Scientist: The target is a coiled coil domain-containing protein from bacteria, and its sequence is MDSKEAYKQKLNAQIKEWNAQINLLNAKIENKGADMKLKYSKELDALKEKQDDVLQKIKELDESTTENWEKIKVTADQMLSDLKTGLNNAISRLK
The binder is an 81-residue minibinder that starts as SSEEEEGEKFIEALIKLILAHVKYLNKLIKVLEESGDDSEETIELIEALKEFPTPIIKYLIENPPESEEGKATFNEIIELQ

In silico complex, binder last:
């Protein structure tokens, strides 16, 4: 398995984790009588669409032709880590 | 041109995904604010949701996206804060 294929698997797993975190936030807020507004929102649809876009773009990358792949990976990893940290922080407020 | 560097396209897509998260969480904040629940738990959750993109914004200020679309998307994230 090449380095890009391993990174694709990592990214796909991260997207699944984000979906689970969003679902958890949604479920915990359900007790406040708001769930239907969130389940059928255009913003949720857009979020899922952008997840698919990211997965499509990583499929289109070719390590042999992508200049500065290591720099791109460092940038992407930092953004993924910051997003994960932000969602985890929000979830931790729900006790 | 219609042909952009694949790496820049991937970074653009990630920033657009971050923007989509910000928009969804802003809707969540609005729902919580309209619920009338003023418990400490709800207030703290709203604060955490508002601060969600702050580390990402700090990173992108120091490491700005190179593409015009990436810059525009980042600016939209900032404007929503």
């Amino acid at each position: 398995m090449d380095s890009k294929e391993a990174y694709k698997q990592k990214l796909n797993a991260q997207i699944k984790e984000w979906n689970a975190q969003i679902n958890l936030l949604n479920a915990k807020i359900e007790n406040k009588g708001a769930d239907m507004k969130l389940k059928y929102s255009k913003e949720l649809d857009a979020l899922k669409e952008k997840q698919d876009d990211v997965l499509q773009k990583i499929k289109e990358l070719d390590e042999s032709t992508t200049e500065n792949w290591e720099k791109i990976k460092v940038t992407a990893d930092q953004m993924l880590s910051d997003l994960k940290t932000g969602l985890n922080n929000a979830i931790s407020r729900l006790k | 041109s219609s042909e952009e560097e694949e790496g820049e396209k991937f970074i653009e897509a990630l920033i657009k995904l971050i923007l989509a998260h910000v928009k969804y969480l802003n809707k969540l904040i609005k729902v919580l604010e309209e619920s009338g629940d003023d418990s400490e738990e709800t207030i703290e959750l709203i604060e955490a949701l508002k601060e969600f993109p702050t580390p990402i914004i700090k990173y992108l200020i120091e490491n700005p996206p190179e593409s015009e679309e990436g810059k525009a998307t980042f600016n939209e994230i900032i404007e929503l804060q």
Every judgement about binding here rests on a predicted score for the interface, and the structures are modelled too, not measured. The first variant puts glutamine in place of Glu6, on the binder's first helix, and isoleucine in place of Glu44, on its second. How does it compare with the parent, meaning the best design so far?

Colleague: There is no real predicted change, so the parent stays. Glu6 hydrogen-bonds to the target's Thr66 and to the backbone of its Asp62. Gln6 gives up Thr66 but bonds to the backbones of Glu60 and Asp62 and touches Leu61. Ile44 gains a contact with target Arg93, which Glu44 hardly reaches. Perhaps glutamine, also polar, simply trades one set of hydrogen bonds for another.

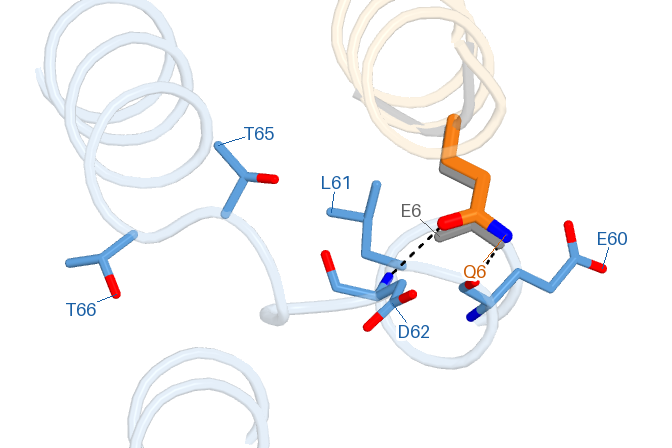
Close-up of glutamine in place of Glu6, old side chain gray and new one orange, with target residues Glu60, Leu61, Asp62, Thr65 and Thr66 in blue. In every panel, a dashed line is a polar contact in that particular model; some don't hold up in repeat predictions, and the text doesn't count them.

Scientist: Next, leucine in place of Ala13 on the first helix, with glutamine in place of Thr42 at the start of the second. Does the extra bulk at 13 matter?

Colleague: Again the prediction barely moves, and neither substitution is kept. Ala13 lies against Val54 and Lys57 of the target, while Leu13 keeps only Lys57. Thr42 loses its hydrogen bond to target Lys32 when it becomes glutamine. Elsewhere, the binder's His21 picks up the target's Trp18, but Lys9 lets go of Lys57. A larger side chain at 13 seems to find no extra surface to cover.

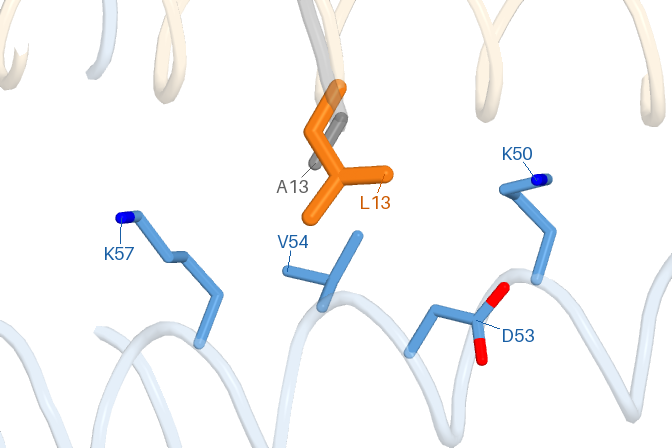
Close-up of leucine in place of Ala13, with target residues Lys50, Asp53, Val54 and Lys57.

Scientist: What about glutamine in place of Tyr24, in the middle of the first helix, together with phenylalanine in place of Pro55 on the second?

Colleague: A large predicted loss. In the parent, Tyr24 packs against target Ile22, Glu43, Leu44 and Leu47 and hydrogen-bonds to Asn26, while Pro55 rests on Asp82. The model cannot settle on a placement for this variant, so there are no new contacts to read. Losing the aromatic ring from a greasy pocket is a plausible cause, but the pair was tested together and the blame can't be divided.

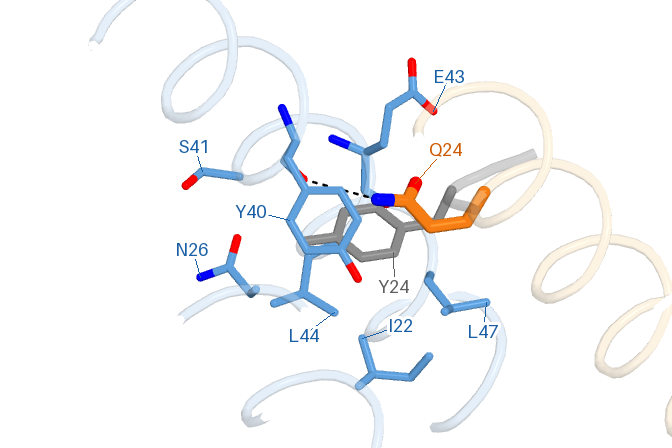
Close-up of glutamine in place of Tyr24, with target residues Ile22, Asn26, Tyr40, Ser41, Glu43, Leu44 and Leu47.

Scientist: Now serine in place of Glu6, plus threonine in place of Phe52 on the second helix. The second swap gives up an aromatic ring.

Colleague: It is a predicted gain, and Ser6 and Thr52 both carry forward into a new parent. Ser6 keeps both of Glu6's hydrogen bonds, to Thr66 and to the backbone of Asp62 on the target. Phe52 covers Leu83, Gly86 and Leu87, whereas Thr52 touches only Gly86. Binder Tyr59 also gains a hydrogen bond to Thr75. One possible reason is that serine makes the same bonds without placing a negative charge beside Asp62, though the test doesn't separate the two substitutions.

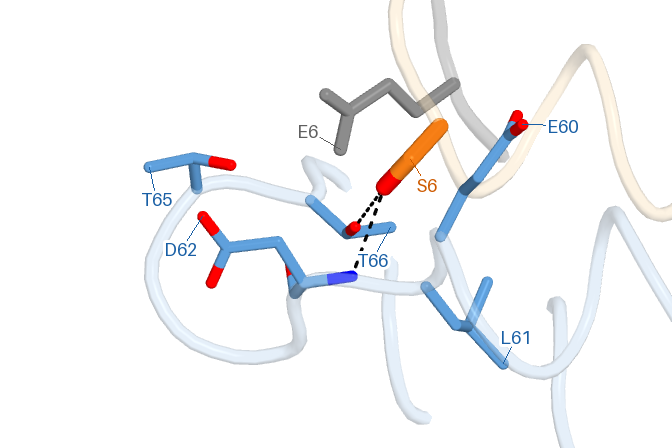
Close-up of serine in place of Glu6, with target residues Glu60, Leu61, Asp62, Thr65 and Thr66.

Scientist: From that parent, take alanine in place of Leu17, at the centre of the first helix. How much does one side chain count there?

Colleague: A great deal: this single substitution brings a large predicted loss. Leu17 packs on target Trp18, Lys50, Gln51 and Val54, and Ala17 retains only Trp18 and Val54. Its neighbours Lys9 and Ala13 lose their contacts too. The likely reason is size, since alanine is too small to fill the space leucine occupies.

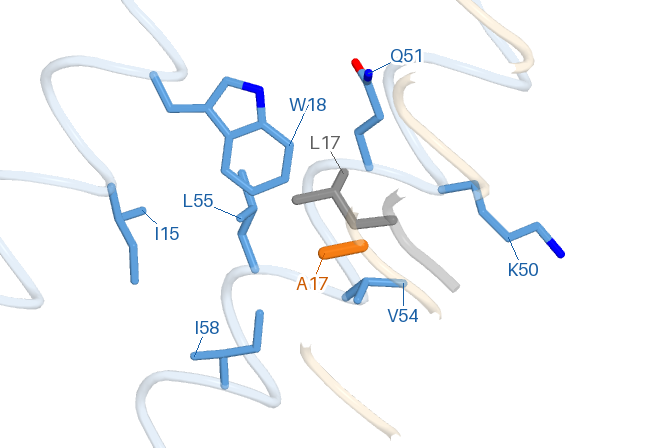
Close-up of alanine in place of Leu17, with target residues Ile15, Trp18, Lys50, Gln51, Val54, Leu55 and Ile58.

Scientist: And going bigger, with tyrosine in place of Ile11 and phenylalanine in place of Leu28, both on the first helix?

Colleague: A predicted loss, so the parent holds. Ile11 sits on the target's Ile72 and Thr75; Tyr11 swaps Ile72 for Met79. Phe28 keeps Leu25 and Ile29 but exchanges Tyr40 for Met36. Farther off, the binder's Glu41 and Glu66 lose their salt bridges to Lys32 and Lys71. The larger rings may disturb the fit, though which one matters more is unknown.

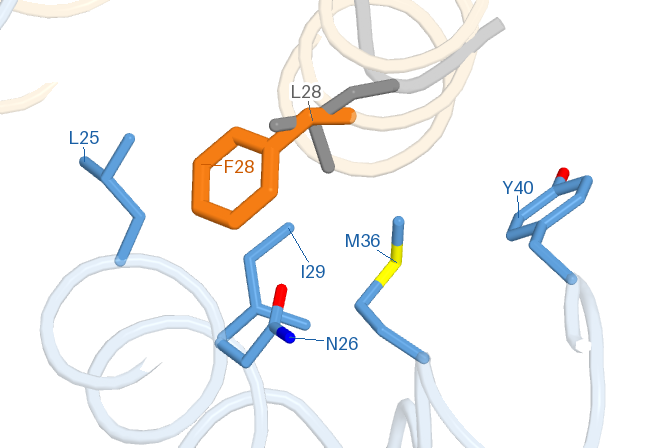
Close-up of phenylalanine in place of Leu28, with target residues Leu25, Asn26, Ile29, Met36 and Tyr40.

Scientist: Suppose position 17 takes lysine in place of Leu17, which is long but charged, while isoleucine goes in place of Leu28.

Colleague: The predicted loss is large, and the model finds no dependable placement, so the new contacts can't be described. In the parent, Leu17 lies among Trp18, Lys50, Gln51 and Val54 of the target. A positive charge there would sit near Lys50 and away from water, which probably hurts. Isoleucine at 28 may contribute as well.

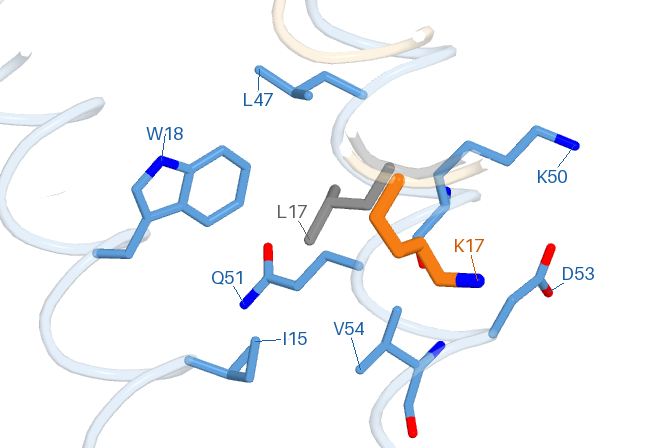
Close-up of lysine in place of Leu17, laid onto the earlier design's pose, with target residues Ile15, Trp18, Leu47, Lys50, Gln51, Asp53 and Val54.

Scientist: Nearer the start of that helix, asparagine in place of Phe10 comes with valine in place of Ala13. What happens?

Colleague: Another large predicted loss. Phe10 reaches target Leu11, Lys57, Ile58, Leu61, Ile72 and Ala76; Asn10 holds on to just Leu61 and Ile72. Val13 touches Val54 and Lys57 exactly as Ala13 does. The contacts point toward position 10, where a small polar group replaces a large aromatic one, but the pair alone doesn't prove it.

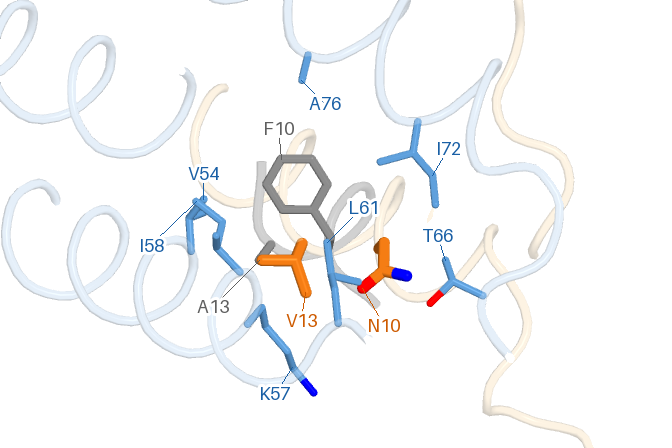
Close-up of asparagine in place of Phe10 and valine in place of Ala13, with target residues Val54, Lys57, Ile58, Leu61, Thr66, Ile72 and Ala76.

Scientist: Gly7 has no side chain at all. Does arginine in place of Gly7 use that room?

Colleague: It finds partners, yet the result is a predicted loss. Gly7 makes only slight contact with Leu61, Thr66 and Ile72 of the target, whereas Arg7 hydrogen-bonds to Asn68 and packs on it and on Ile72. In exchange, binder Ile11 loses Ile72 and Glu66 loses its salt bridge with Lys71. Arginine's bulk may be crowding a spot that suits glycine.

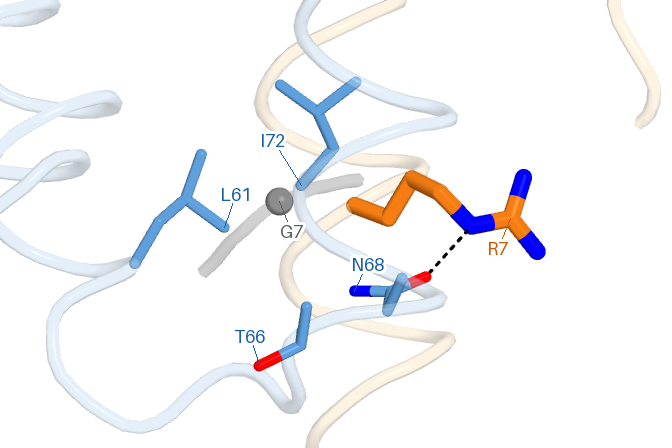
Close-up of arginine in place of Gly7, with target residues Leu61, Thr66, Asn68 and Ile72.

Scientist: On the second helix, asparagine in place of Leu45 puts a polar group where a greasy one touches target Ala90 and Leu94.

Colleague: That is a predicted gain, and since it is the only substitution, the credit is its own. Asn45 becomes part of the parent. It drops Ala90, keeps Leu94 and adds a hydrogen bond to the backbone of Lys95, the target's last residue. Ser6 and Gly7 also gain hydrogen bonds to Thr65 and Thr66, while Ile18 loses Met79 and Leu83. Presumably a polar side chain suits this spot because it can pair with exposed backbone.

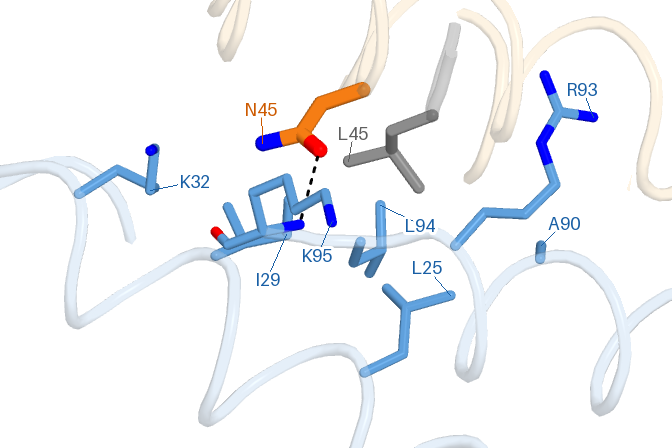
Close-up of asparagine in place of Leu45, with target residues Leu25, Ile29, Lys32, Ala90, Arg93, Leu94 and Lys95.

Scientist: With Asn45 in place, try arginine in place of Glu4, in the loop before the first helix.

Colleague: The prediction falls sharply, a large loss. Glu4 only grazes target Thr65, and Arg4 has no steady contact at all. The backbone bond between Ser6 and Thr65 goes too, as do Ile11's contact with Met79 and Thr52's with Leu87. The side chain's own contacts don't explain so big an effect; reversing its charge may matter.

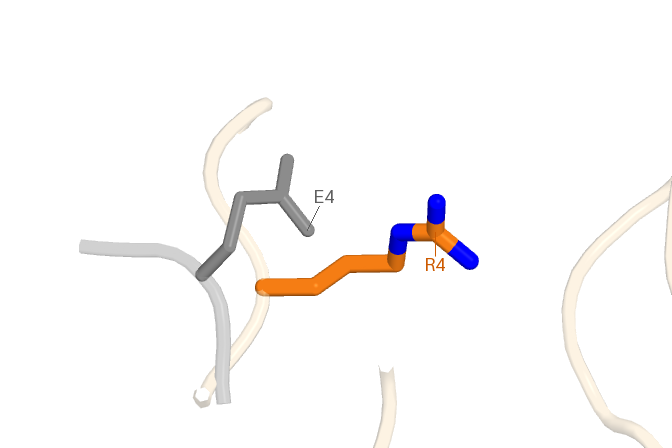
Close-up of arginine in place of Glu4, with no target residue close enough to be drawn.

Scientist: Then arginine in place of Tyr59, near the end of the second helix?

Colleague: Essentially no predicted change, and Tyr59 stays. Tyr59 packs on Gln78 and Met79 of the target. Arg59 keeps Gln78, leaves Met79 and forms a salt bridge with Asp82. The new charge pairing probably makes up for the lost ring.

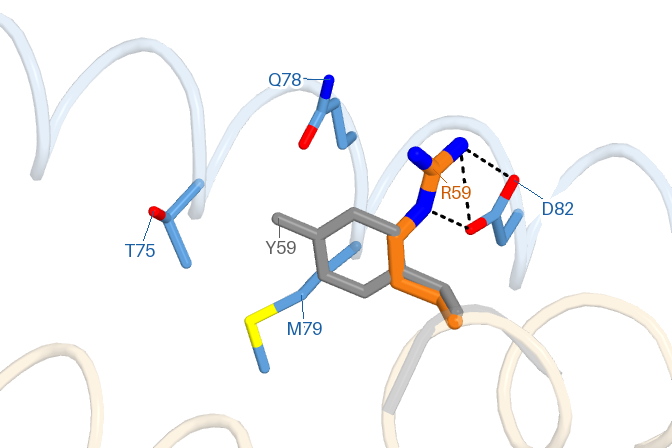
Close-up of arginine in place of Tyr59, with target residues Thr75, Gln78, Met79 and Asp82.

Scientist: The next variant combines phenylalanine in place of Tyr59 with asparagine in place of Leu14 on the first helix.

Colleague: This one is a large predicted loss without a trustworthy placement. Leu14 normally packs on target Val54, Ala76, Met79 and Leu80, a greasy setting where asparagine's polar group is likely a poor match. Position 59 tolerates arginine, which makes Leu14 the likelier culprit, but phenylalanine there was never tested alone.

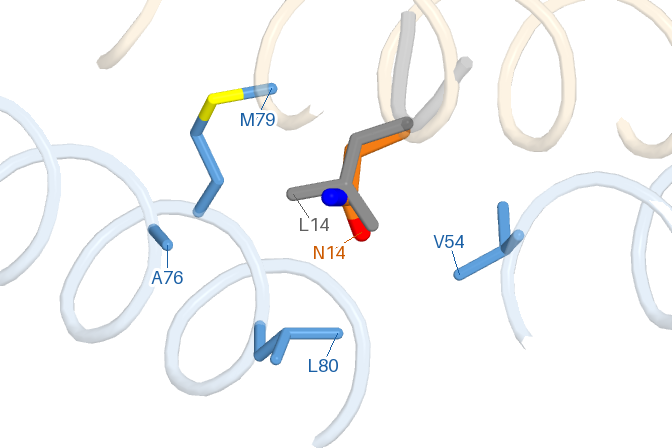
Close-up of asparagine in place of Leu14, laid onto the earlier design's pose, with target residues Val54, Ala76, Met79 and Leu80.

Scientist: A gentler trim now: valine in place of Ile56, on the second helix.

Colleague: No meaningful predicted change, so the parent keeps Ile56. Both side chains pack on the target's Met79, Asp82 and Leu83. Valine is only slightly smaller and just as greasy, which fits the flat result.

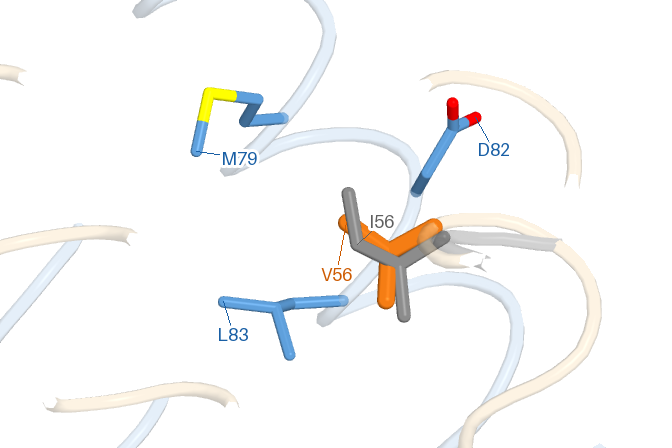
Close-up of valine in place of Ile56, with target residues Met79, Asp82 and Leu83.

Scientist: What if aspartate goes in place of Glu41, at the start of the second helix, and leucine in place of Lys23 on the first?

Colleague: A large predicted loss, with the binder shifted in its pose. Glu41 forms a salt bridge with target Lys32 and packs on Lys95; Asp41 only grazes Lys95. Lys23 hardly meets Glu43, and Leu23 has no steady partner. Ser6 loses its hydrogen bonds to Thr65 and Thr66. Aspartate has the right charge but is shorter, which may cost the salt bridge, though Leu23 could share the blame.

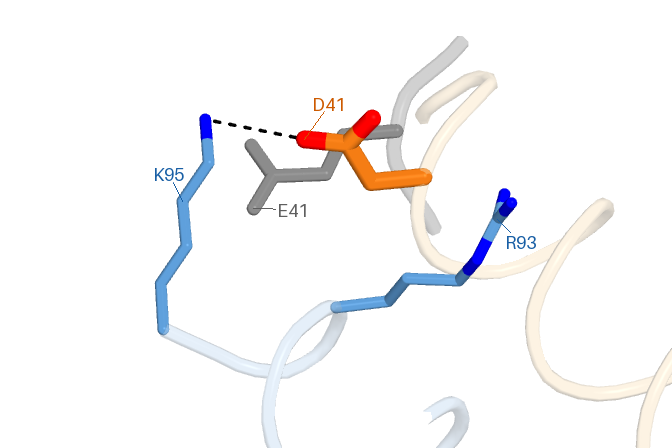
Close-up of aspartate in place of Glu41, the old binder laid onto the new pose, with target residues Arg93 and Lys95.

Scientist: And phenylalanine in place of Glu41, with alanine in place of Glu51 farther along that helix?

Colleague: Also a large predicted loss. Phe41 packs on target Ala90 and Leu94 but gives up the salt bridge to Lys32 and the contact with Lys95. Ala51 loses Glu51's faint touch on Arg93, and Ser6 again loses its bonds to Thr65 and Thr66. Removing two negative charges near positive target residues could explain it, without saying which counts more.

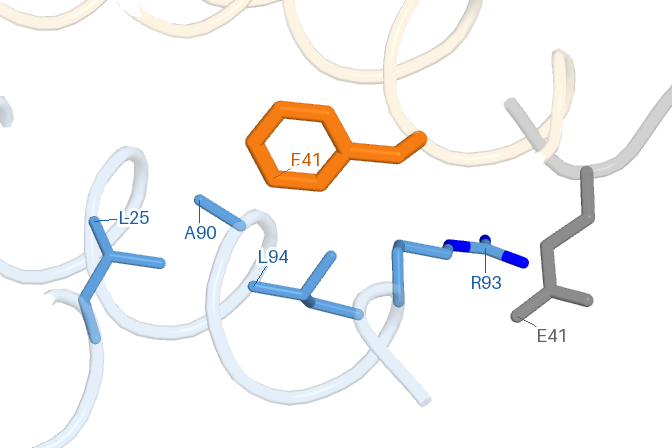
Close-up of phenylalanine in place of Glu41, the old binder laid onto the new pose, with target residues Leu25, Ala90, Arg93 and Leu94.

Scientist: Back in the first loop, consider asparagine in place of Glu5.

Colleague: The prediction stays level, and Glu5 remains. It only brushes Thr65, Thr66 and Glu67 of the target. Asn5 gains a backbone-to-backbone hydrogen bond with Thr65, while binder Leu14 loses Leu80. The side chain does little in either form, which may be why the swap is neutral.

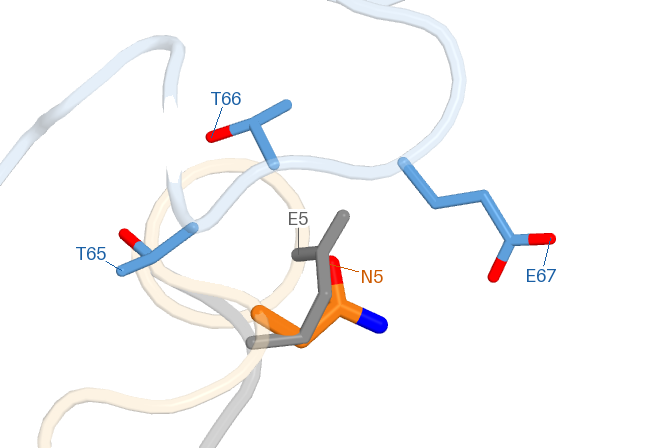
Close-up of asparagine in place of Glu5, with target residues Thr65, Thr66 and Glu67.

Scientist: Two positions along, aspartate in place of Glu3 keeps the charge, and alanine goes in place of Lys23.

Colleague: Even so, it is a large predicted loss. Glu3 barely meets Thr65, but Asp3 packs on Ser64 and lies close to target Asp62, where like charges should repel. Ser6 loses its hydrogen bonds to Thr65 and Thr66. Ala23 touches Glu43 as lightly as Lys23 does. The repulsion is a reasonable suspect, not an isolated cause.

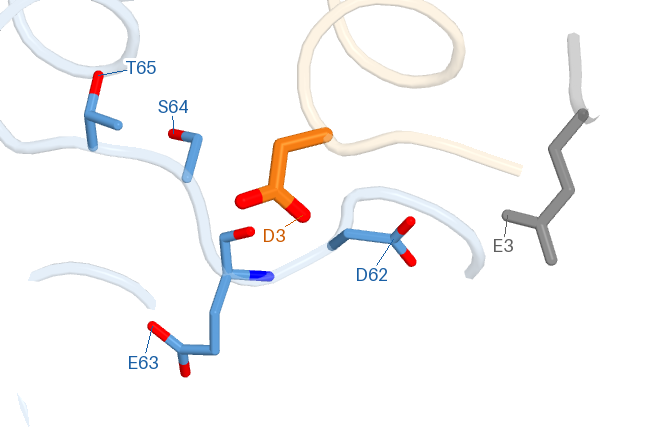
Close-up of aspartate in place of Glu3, the old binder laid onto the new pose, with target residues Asp62, Glu63, Ser64 and Thr65.

Scientist: Position 10 once more, this time alone: valine in place of Phe10. Is being greasy enough?

Colleague: Not according to the model, which gives a predicted loss. Val10 keeps Lys57 and Ile58 and adds Ile72, but misses Leu11, Leu61 and Ala76. Ser6 loses its bonds to Asp62 and Thr65 as well. Valine is probably too small to span what phenylalanine covers.

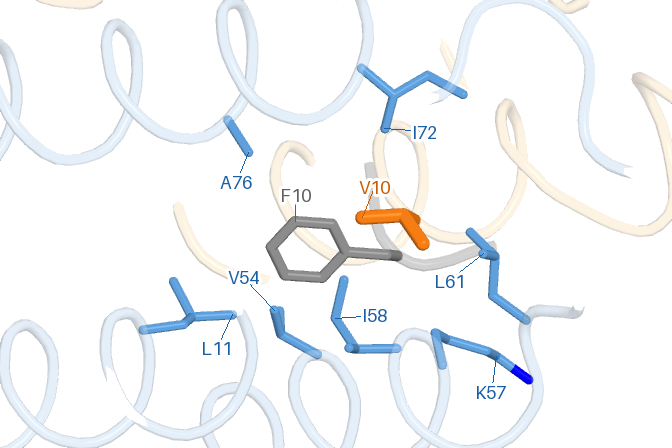
Close-up of valine in place of Phe10, with target residues Leu11, Val54, Lys57, Ile58, Leu61, Ile72 and Ala76.

Scientist: So which design stands as the best?

Colleague: The parent carrying Ser6, Thr52 and Asn45, a large predicted gain over the start. Its sequence is SSEEESGEKFIEALIKLILAHVKYLNKLIKVLEESGDDSEETIENIEALKETPTPIIKYLIENPPESEEGKATFNEIIELQ

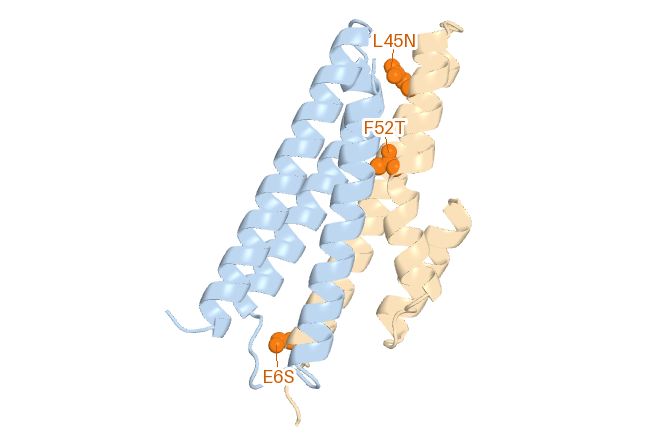
The whole final complex, target pale blue and binder pale orange, with the side chains that differ from the start as orange spheres.

Scientist: What does this target want from a binder, then?

Colleague: The predictions favor a greasy first helix set against the target's own greasy surface. Leu17 matters most clearly: alanine alone is costly there, and the lysine variant fares badly too. Position 10 wants a large aromatic, since valine alone loses ground. Leu14 and Tyr24 look important for the same greasy packing, but their polar replacements were tested only in pairs.

Around the edges, polar groups do well. Asn45 is a gain by itself, bonding to the backbone of Lys95. Ser6 bonds near Asp62 and Thr66, although its gain arrived together with Thr52. Glu41, facing Lys32, seems worth keeping at its full length and charge, with the caveat that both replacements had partners.

As for what to avoid, the model disfavors arginine at 4 or 7, and perhaps an acid brought close to Asp62. Positions 5, 56 and 59 are more forgiving: asparagine, valine and arginine, respectively, leave the prediction about level.